# Tuning a nanobody against ribosomal protein uL18

The target is bacterial large ribosomal subunit protein uL18: MGLYKKVNRNEKRLIRHKRIRKKVFGTAERPRLCVYKSLKYIYAQIIDDEKGHTLVAASSLEPEIKSRLTSTKSIEAAQYIGRVIAERAKEKGITKVVFDRGGYPYHGRVKALADAAREAGLEF

The starting binder is a 122-residue nanobody: EVQLVESGGGVVQPGGSLRLSCAASGFTFNSDFDYWYRQAAGIERELIASILVGGRTYYVDSVKGRFTISRDNSENTMYLQMNSLRAEDTGLYYCARIVLDPDYRNEAYEYWGQGTLVTVSS

Predicted complex (target, then binder):
Amino acid sequence: MGLYKKVNRNEKRLIRHKRIRKKVFGTAERPRLCVYKSLKYIYAQIIDDEKGHTLVAASSLEPEIKSRLTSTKSIEAAQYIGRVIAERAKEKGITKVVFDRGGYPYHGRVKALADAAREAGLEF
Amino acid sequence: EVQLVESGGGVVQPGGSLRLSCAASGFTFNSDFDYWYRQAAGIERELIASILVGGRTYYVDSVKGRFTISRDNSENTMYLQMNSLRAEDTGLYYCARIVLDPDYRNEAYEYWGQGTLVTVSS
């Protein structure tokens, strides 16, 4: 009864994401910070699109992070992931990114992740 | 197709060393998170070490200073060097890999090996 609605929502997100990707491209100097939300987890990657390499990643699915969170998909989890991805980026000398909201609207968990990443020192 | 295969397990005396390998094949994307887990009889599988894209490593307290996780990307192989082994290190050791799609066309892919047995006994 509700299964085909879930599939349709993800297909629409992917269409929006393809449009975003026309304008958002990461380089080694300014890589792409991309976000994704699944039913259980929040994901962030910083990607060099010229080389097709992920430089750093963070997710609430990581056992060490998951054990520290009450929920792996809350606003609080998104804030934590934003802080973690920024810290890992800094360890790799990355301070500037282009933000890719992943086909999601810029609010809620996506905004919370982005705000926390900025507060932790990522420029975008 | 896509496989993770552990090797290097065996029987060793307390204080001994073993080096476990996790050979990866058939993967299209680079790994984002690589892990070693272990499972003793009657206990849930526990994380012991991780190595992330970018090289960052993590260890649980019970193995810190004794175990070293590493990765050789040219051979698509992850290693766990285990030193100063103790009886409580006995168990089945699994490698696991998480791969993220760079455009998130699909949810994260999680892969597990079959496990390699480590027995620490006098």
């Amino acid at each position: 009864m509700g299964l085909y609605k879930k599939v349709n929502r993800n297909e629409k997100r992917l269409i929006r994401h393809k449009r975003i990707r026309k304008k958002v491209f990461g380089t080694a100097e300014r890589p792409r910070l991309c976000v994704y939300k699944s039913l259980k987890y929040i994901y962030a990657q910083i990607i060099d699109d010229e080389k097709g390499h992920t430089l750093v990643a963070a997710s609430s699915l990581e056992p060490e992070i998951k054990s520290r969170l009450t929920s792996t998909k809350s606003i609080e989890a998104a804030q934590y992931i934003g802080r973690v991805i920024a810290e890992r980026a800094k360890e790799k000398g990355i301070t500037k990114v282009v933000f890719d909201r992943g086909g999601y609207p810029y609010h809620g968990r996506v905004k919370a992740l982005a705000d926390a990443a900025r507060e932790a020192g990522l420029e975008f | 197709e896509v496989q993770l295969v552990e090797s290097g397990g065996g029987v060793v005396q307390p204080g001994g060393s073993l080096r476990l390998s996790c050979a990866a094949s058939g993967f299209t994307f680079n790994s984002d998170f690589d892990y070693w887990y272990r499972q003793a009889a009657g206990i849930e599988r526990e994380l012991i070490a991780s190595i992330l894209v970018g090289g960052r490593t993590y260890y649980v307290d019970s193995v810190k200073g004794r175990f070293t996780i590493s990765r050789d990307n040219s051979e698509n192989t992850m290693y766990l060097q285990m030193n100063s082994l103790r009886a409580e290190d006995t168990g089945l050791y699994y490698c696991a890999r998480i791969v993220l799609d760079p455009d998130y066309r699909n949810e994260a892919y999680e892969y597990w090996g079959q496990g390699t047995l480590v027995t620490v006994s006098s």

The site centres on the target's strands, which offer aromatic rings (Tyr36, Tyr43) and a run of small or aliphatic residues (Thr54 to Ser59), flanked by helices bearing charged side chains. The nanobody's CDR1 and CDR2 loops cover that run, while CDR3 crosses the tyrosines and reaches target Arg21 and Arg32.

Numbering is sequential along each chain, and every swap is in the binder. All structures and effects on binding are computed rather than measured.

## Trial 1: Arg56Lys + Ile98Val

The Arg56Lys + Ile98Val substitution is predicted to reduce affinity relative to the starting design. Lys56 loses arginine's salt bridge to target Glu91 yet stays near the positive Arg88, plausibly keeping a repulsion without its compensation. Val98 also trades target Leu61 for Tyr43 as the pose shifts, so either swap could be responsible.

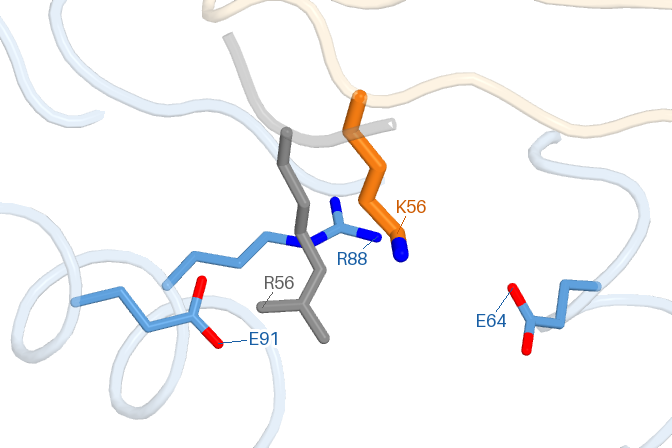
Arg56Lys near target Arg88 and Glu91, with the old side chain gray, the new one orange and target residues blue. Dashes in these pictures mark polar contacts in a single prediction; the description keeps to bonds found in a majority of the models.

## Trial 2: Phe33Lys + Asp101Leu

Against the target, the Phe33Lys + Asp101Leu form is predicted to perform far worse than the starting design. Binder Phe33 lies across target Ala57, Ala58, Ser59 and Glu62, whereas Asp101 only grazes Gln45. Exchanging that ring for a flexible, charged chain seems the likelier cost, but the variant cannot be placed reliably.

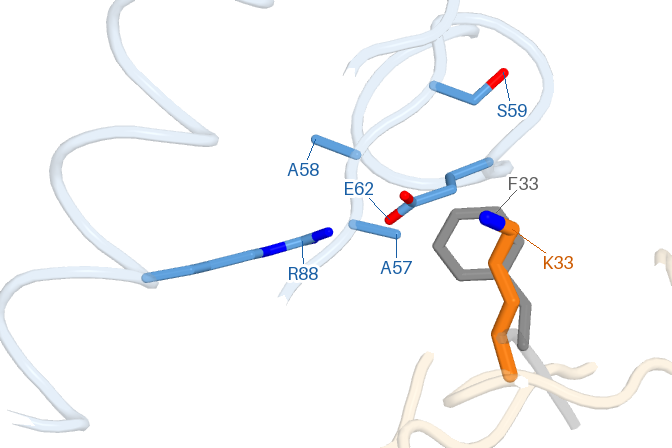
Phe33Lys with target Ala57, Ala58, Ser59 and Glu62.

## Trial 3: Val53Tyr + Tyr58Arg

The Val53Tyr + Tyr58Arg variant is expected to engage the target far less strongly than the starting design. Binder Val53 nestles against target residues 54 to 57, where tyrosine may be too bulky, and binder Tyr58 rests on target Glu64. With no trustworthy pose, crowding remains a guess.

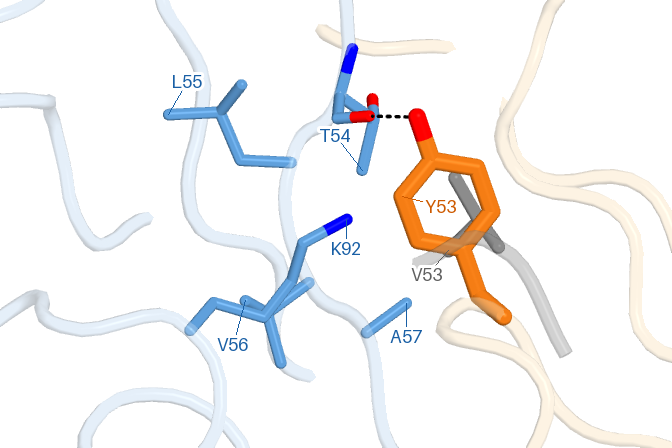
Val53Tyr with target Thr54, Leu55, Val56 and Ala57.

## Trial 4: Gly54Ala + Leu100Asn

Gly54Ala + Leu100Asn sharply reduces predicted affinity. Binder Gly54 makes little contact, but Leu100 leans on target Tyr43 and Gln45, and polar asparagine may replace that packing poorly. Alanine could also restrict the loop's backbone; the variant's placement is too uncertain to tell.

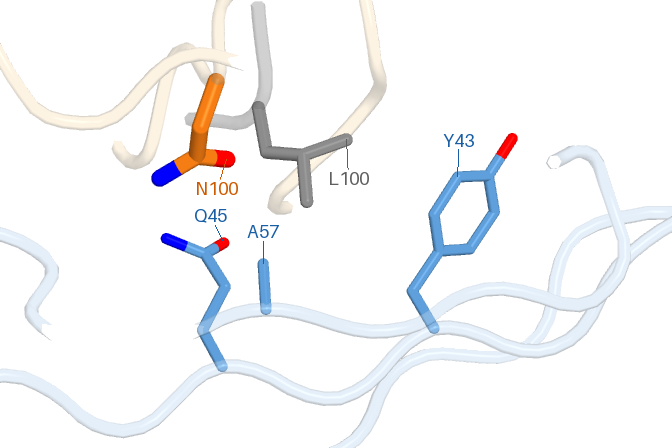
Leu100Asn laid onto the earlier pose, with target Tyr43, Gln45 and Ala57.

## Trial 5: Arg56Thr + Tyr104His

The Arg56Thr + Tyr104His form performs far worse in the prediction than the starting design. Binder Tyr104 contacts target Cys34, Val35, Tyr36 and Tyr43 and hydrogen-bonds to Gln45. No dependable pose emerges, but the smaller histidine probably fills that space less well, and threonine cannot form a salt bridge with target Glu91.

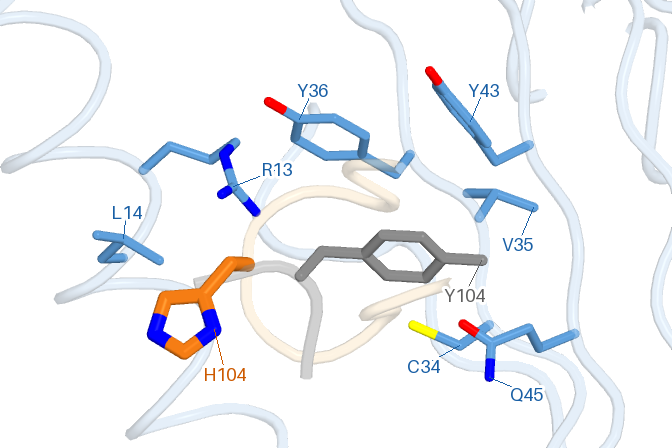
Tyr104His laid onto the earlier pose, with target Cys34, Val35, Tyr36, Tyr43 and Gln45.

## Trial 6: Arg56Trp + Leu100Ser

The Arg56Trp + Leu100Ser variant is computed to engage the target far less strongly than the starting design. It removes both the charge paired with target Glu91 and the hydrophobic chain against target Tyr43. Either loss could matter, and the new contacts cannot be assigned.

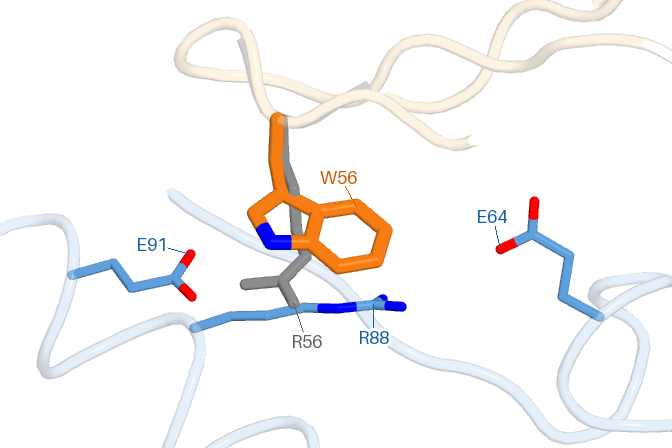
Arg56Trp laid onto the earlier pose, with target Glu64, Arg88 and Glu91.

## Trial 7: Arg56Gly + Ile98Leu

The Arg56Gly + Ile98Leu substitution greatly lowers predicted affinity. Glycine offers target Glu91 no partner, and leucine moves the branch point of a side chain touching target Leu61. The pose is unresolved. Every replacement of binder Arg56 so far fares poorly, suggesting that its salt bridge matters, though each comes with a second swap.

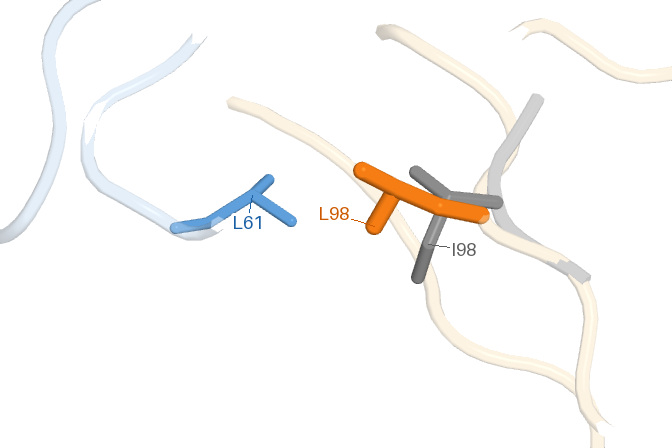
Ile98Leu laid onto the earlier pose, with target Leu61.

## Trial 8: Phe33His + Val53Leu

The Phe33His + Val53Leu form is predicted to perform worse than the starting design, which remains the best design so far. In a shifted pose, His33 keeps only target Ala57 from phenylalanine's broad footprint, and Leu53 keeps only Thr54. Binder Ala108 also leaves target Tyr43. Thinner packing probably explains the decline.

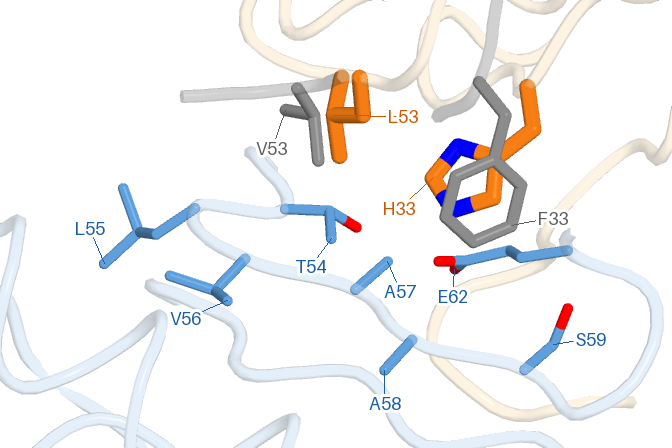
Phe33His + Val53Leu with target Thr54 through Ser59 and Glu62.

## Trial 9: Gly54Gln + Ala108Val

The Gly54Gln + Ala108Val variant is predicted to engage the target more strongly than the starting design. Where glycine offers almost nothing, Gln54 lies against target Val56 and hydrogen-bonds to the Ala57 backbone. Val108 keeps alanine's contact with target Tyr43 and adds Tyr36.

The pose adjusts, trading some contacts elsewhere. Both larger side chains appear to fill unused space, though their contributions cannot be separated. Both are carried forward.

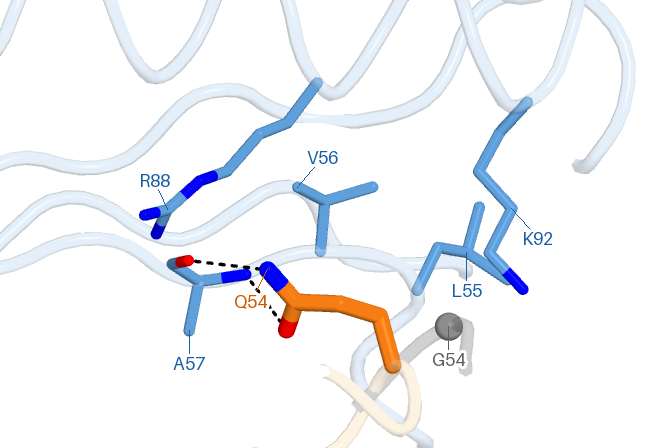
Gly54Gln with target Leu55, Val56 and Ala57.

## Trial 10: Asn30Asp + Tyr109Met

Asn30Asp + Tyr109Met is roughly neutral for predicted affinity against the best design so far. Asp30 turns a faint contact with target His53 into a hydrogen bond, while Met109 loses tyrosine's marginal contact with target Lys6. A new hydrogen bond may gain little when it replaces bonds to water. Neither swap is kept.

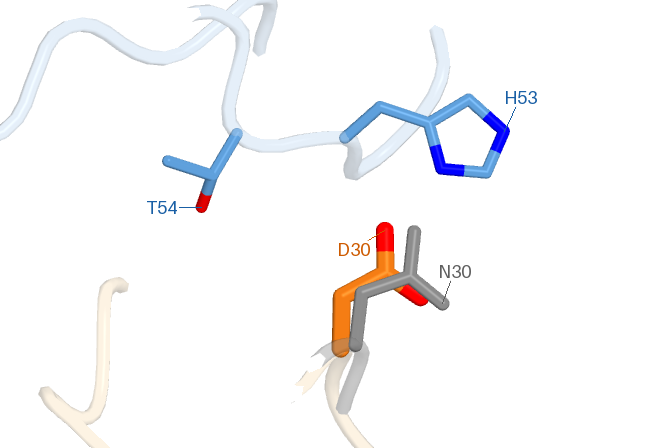
Asn30Asp with target His53 and Thr54.

## Trial 11: Pro102Tyr + Val108Pro

The Pro102Tyr + Val108Pro form is computed to perform on a par with the best design so far. Tyr102 retains contacts with target Arg32 and Ile47 and adds Gly52 and His53, while Pro108 still meets both target tyrosines. The pose shifts, however, and binder Leu100 loses a backbone hydrogen bond to target Gln45, perhaps offsetting the gains. The pair is set aside.

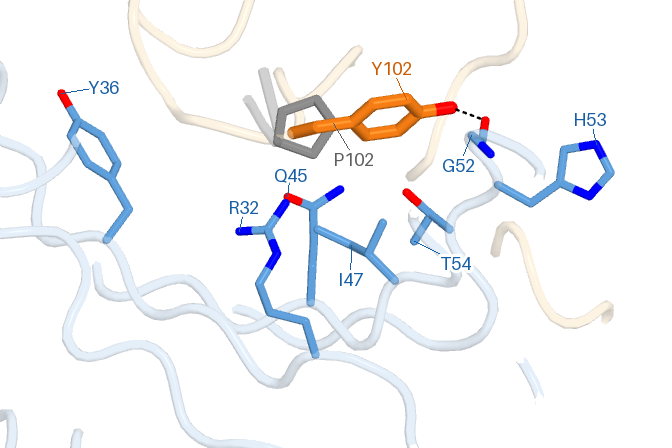
Pro102Tyr with target Arg32, Ile47, Gly52 and His53.

## Trial 12: Asn106Gln + Tyr111Gln

The Asn106Gln + Tyr111Gln variant is expected to engage the target more strongly than the best design so far. One methylene longer, Gln106 keeps asparagine's contacts with target His17, Tyr36 and the Val35 backbone, adds a hydrogen bond to His17 and reaches Gly102. Gln111 gives up tyrosine's contacts with target Leu3 and Lys5, and the pose moves.

The extra reach is a plausible cause, but the swaps are not tested separately. Both are carried forward.

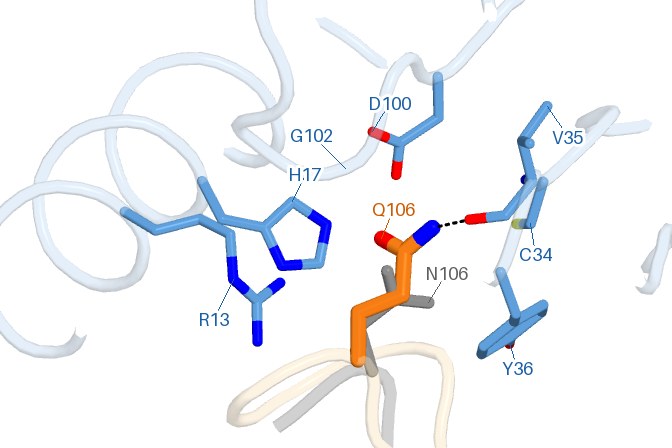
Asn106Gln with target His17, Val35, Tyr36 and Gly102.

## Trial 13: Val53Thr + Leu100Val

The Val53Thr + Leu100Val substitution drops predicted affinity far below that of the best design so far. Leucine spans target Tyr36, Tyr43 and Gln45, whereas the shorter Val100 merely brushes Gln45. The more polar Thr53 loosens contact with target Thr54 as the pose shifts. Even conservative swaps can apparently undo this packing.

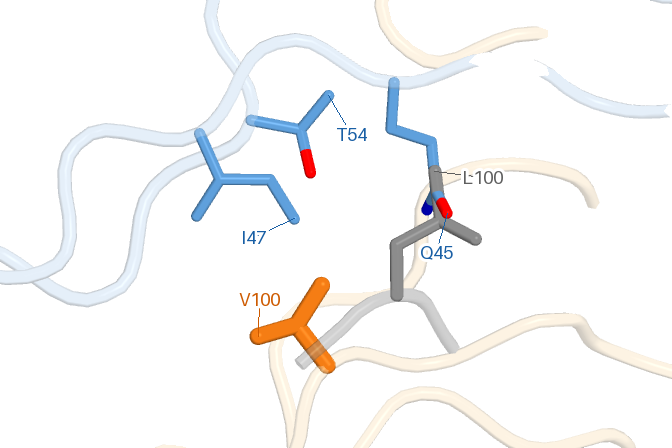
Leu100Val with target Gln45, Ile47 and Thr54, the old binder laid onto the new pose.

## Trial 14: Phe33Tyr + Gln106Asn

The Phe33Tyr + Gln106Asn form is predicted to perform worse than the best design so far. Tyr33 gains hydrogen bonds to target Glu62 and the Ala58 and Ser59 backbone, but loses packing against Tyr43 and Ala58. Asn106 no longer reaches target His17. The added bonds seemingly fail to repay these losses.

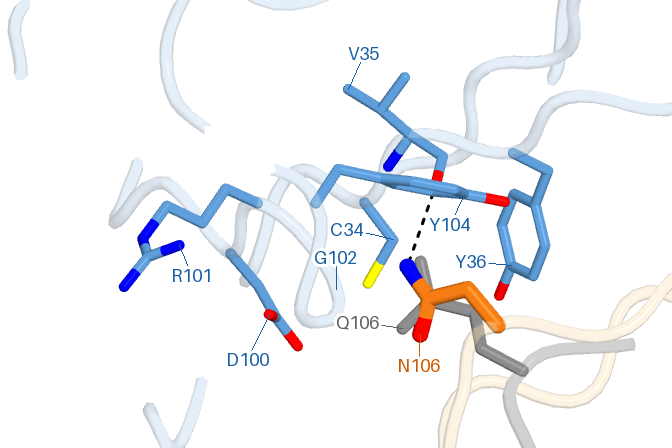
Gln106Asn with target Val35, Tyr36 and Gly102.

## Trial 15: Gln54Ala + Gln106Gly

The Gln54Ala + Gln106Gly variant is modelled as engaging the target far less strongly than the best design so far. The glutamines' hydrogen bonds to target Ala57, Val35 and His17 disappear, leaving only glancing contacts. In the shifted pose, binder Asp103 also loses its salt bridge to target Arg21. This supports a role for one or both glutamines.

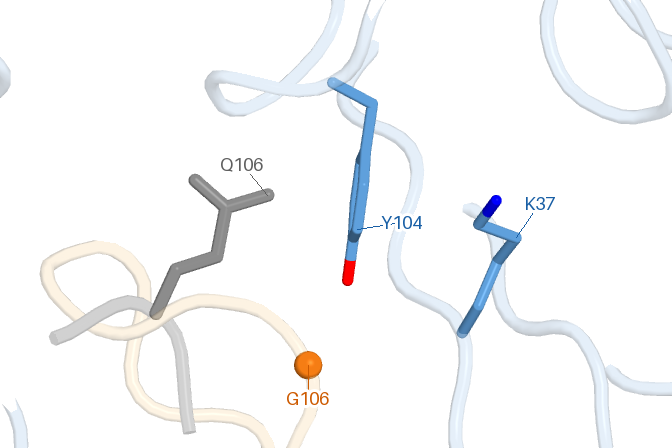
Gln106Gly with target Lys37 and Tyr104, the old binder laid onto the new pose.

## Gly54Gln + Asn106Gln + Ala108Val + Tyr111Gln

The best design overall comes from trial 12: EVQLVESGGGVVQPGGSLRLSCAASGFTFNSDFDYWYRQAAGIERELIASILVQGRTYYVDSVKGRFTISRDNSENTMYLQMNSLRAEDTGLYYCARIVLDPDYRQEVYEQWGQGTLVTVSS

It is predicted to bind far better than the starting design, with moderate confidence in the modelled interface.

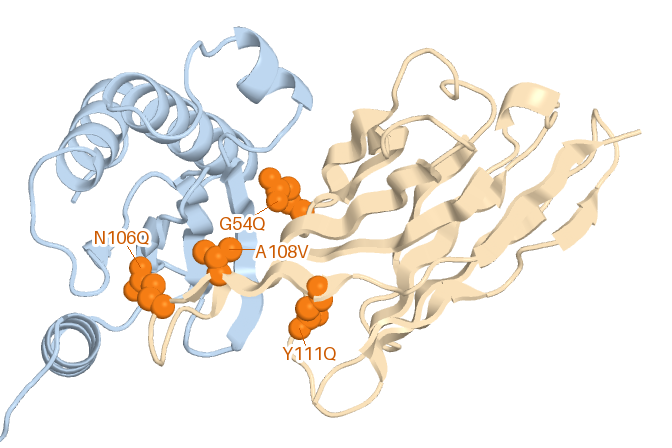
The final complex, with the target pale blue, the binder pale orange and the side chains changed from the start as orange spheres.

## What this target wants from a binder

Because the swaps come in pairs, preferences at single positions are inferences. The predictions favor well-fitted hydrophobic side chains over the target's strands: phenylalanine at binder position 33 against target Ala57 to Ser59, compact valine at 53, and leucine at 100 across target Tyr36, Tyr43 and Gln45. Valine at binder position 108 covers the same tyrosines, and proline appears tolerable there.

They also favor polar side chains with reach: binder Gln54 bonds to the target's Ala57 backbone, and binder Gln106 links target Val35 and His17. At the flanks, the favored designs retain salt bridges from binder Arg56 to target Glu91 and from binder Asp103 to target Arg21 and Arg32. They keep binder Tyr104 too, although its early ring contacts are absent from the final model.

The predictions argue against shortening binder Leu100 or the glutamines at 54 and 106, replacing Arg56, enlarging Val53, or making positions 33 and 53 more polar. Extra hydrogen bonds do not guarantee better predicted binding, especially when existing packing is lost.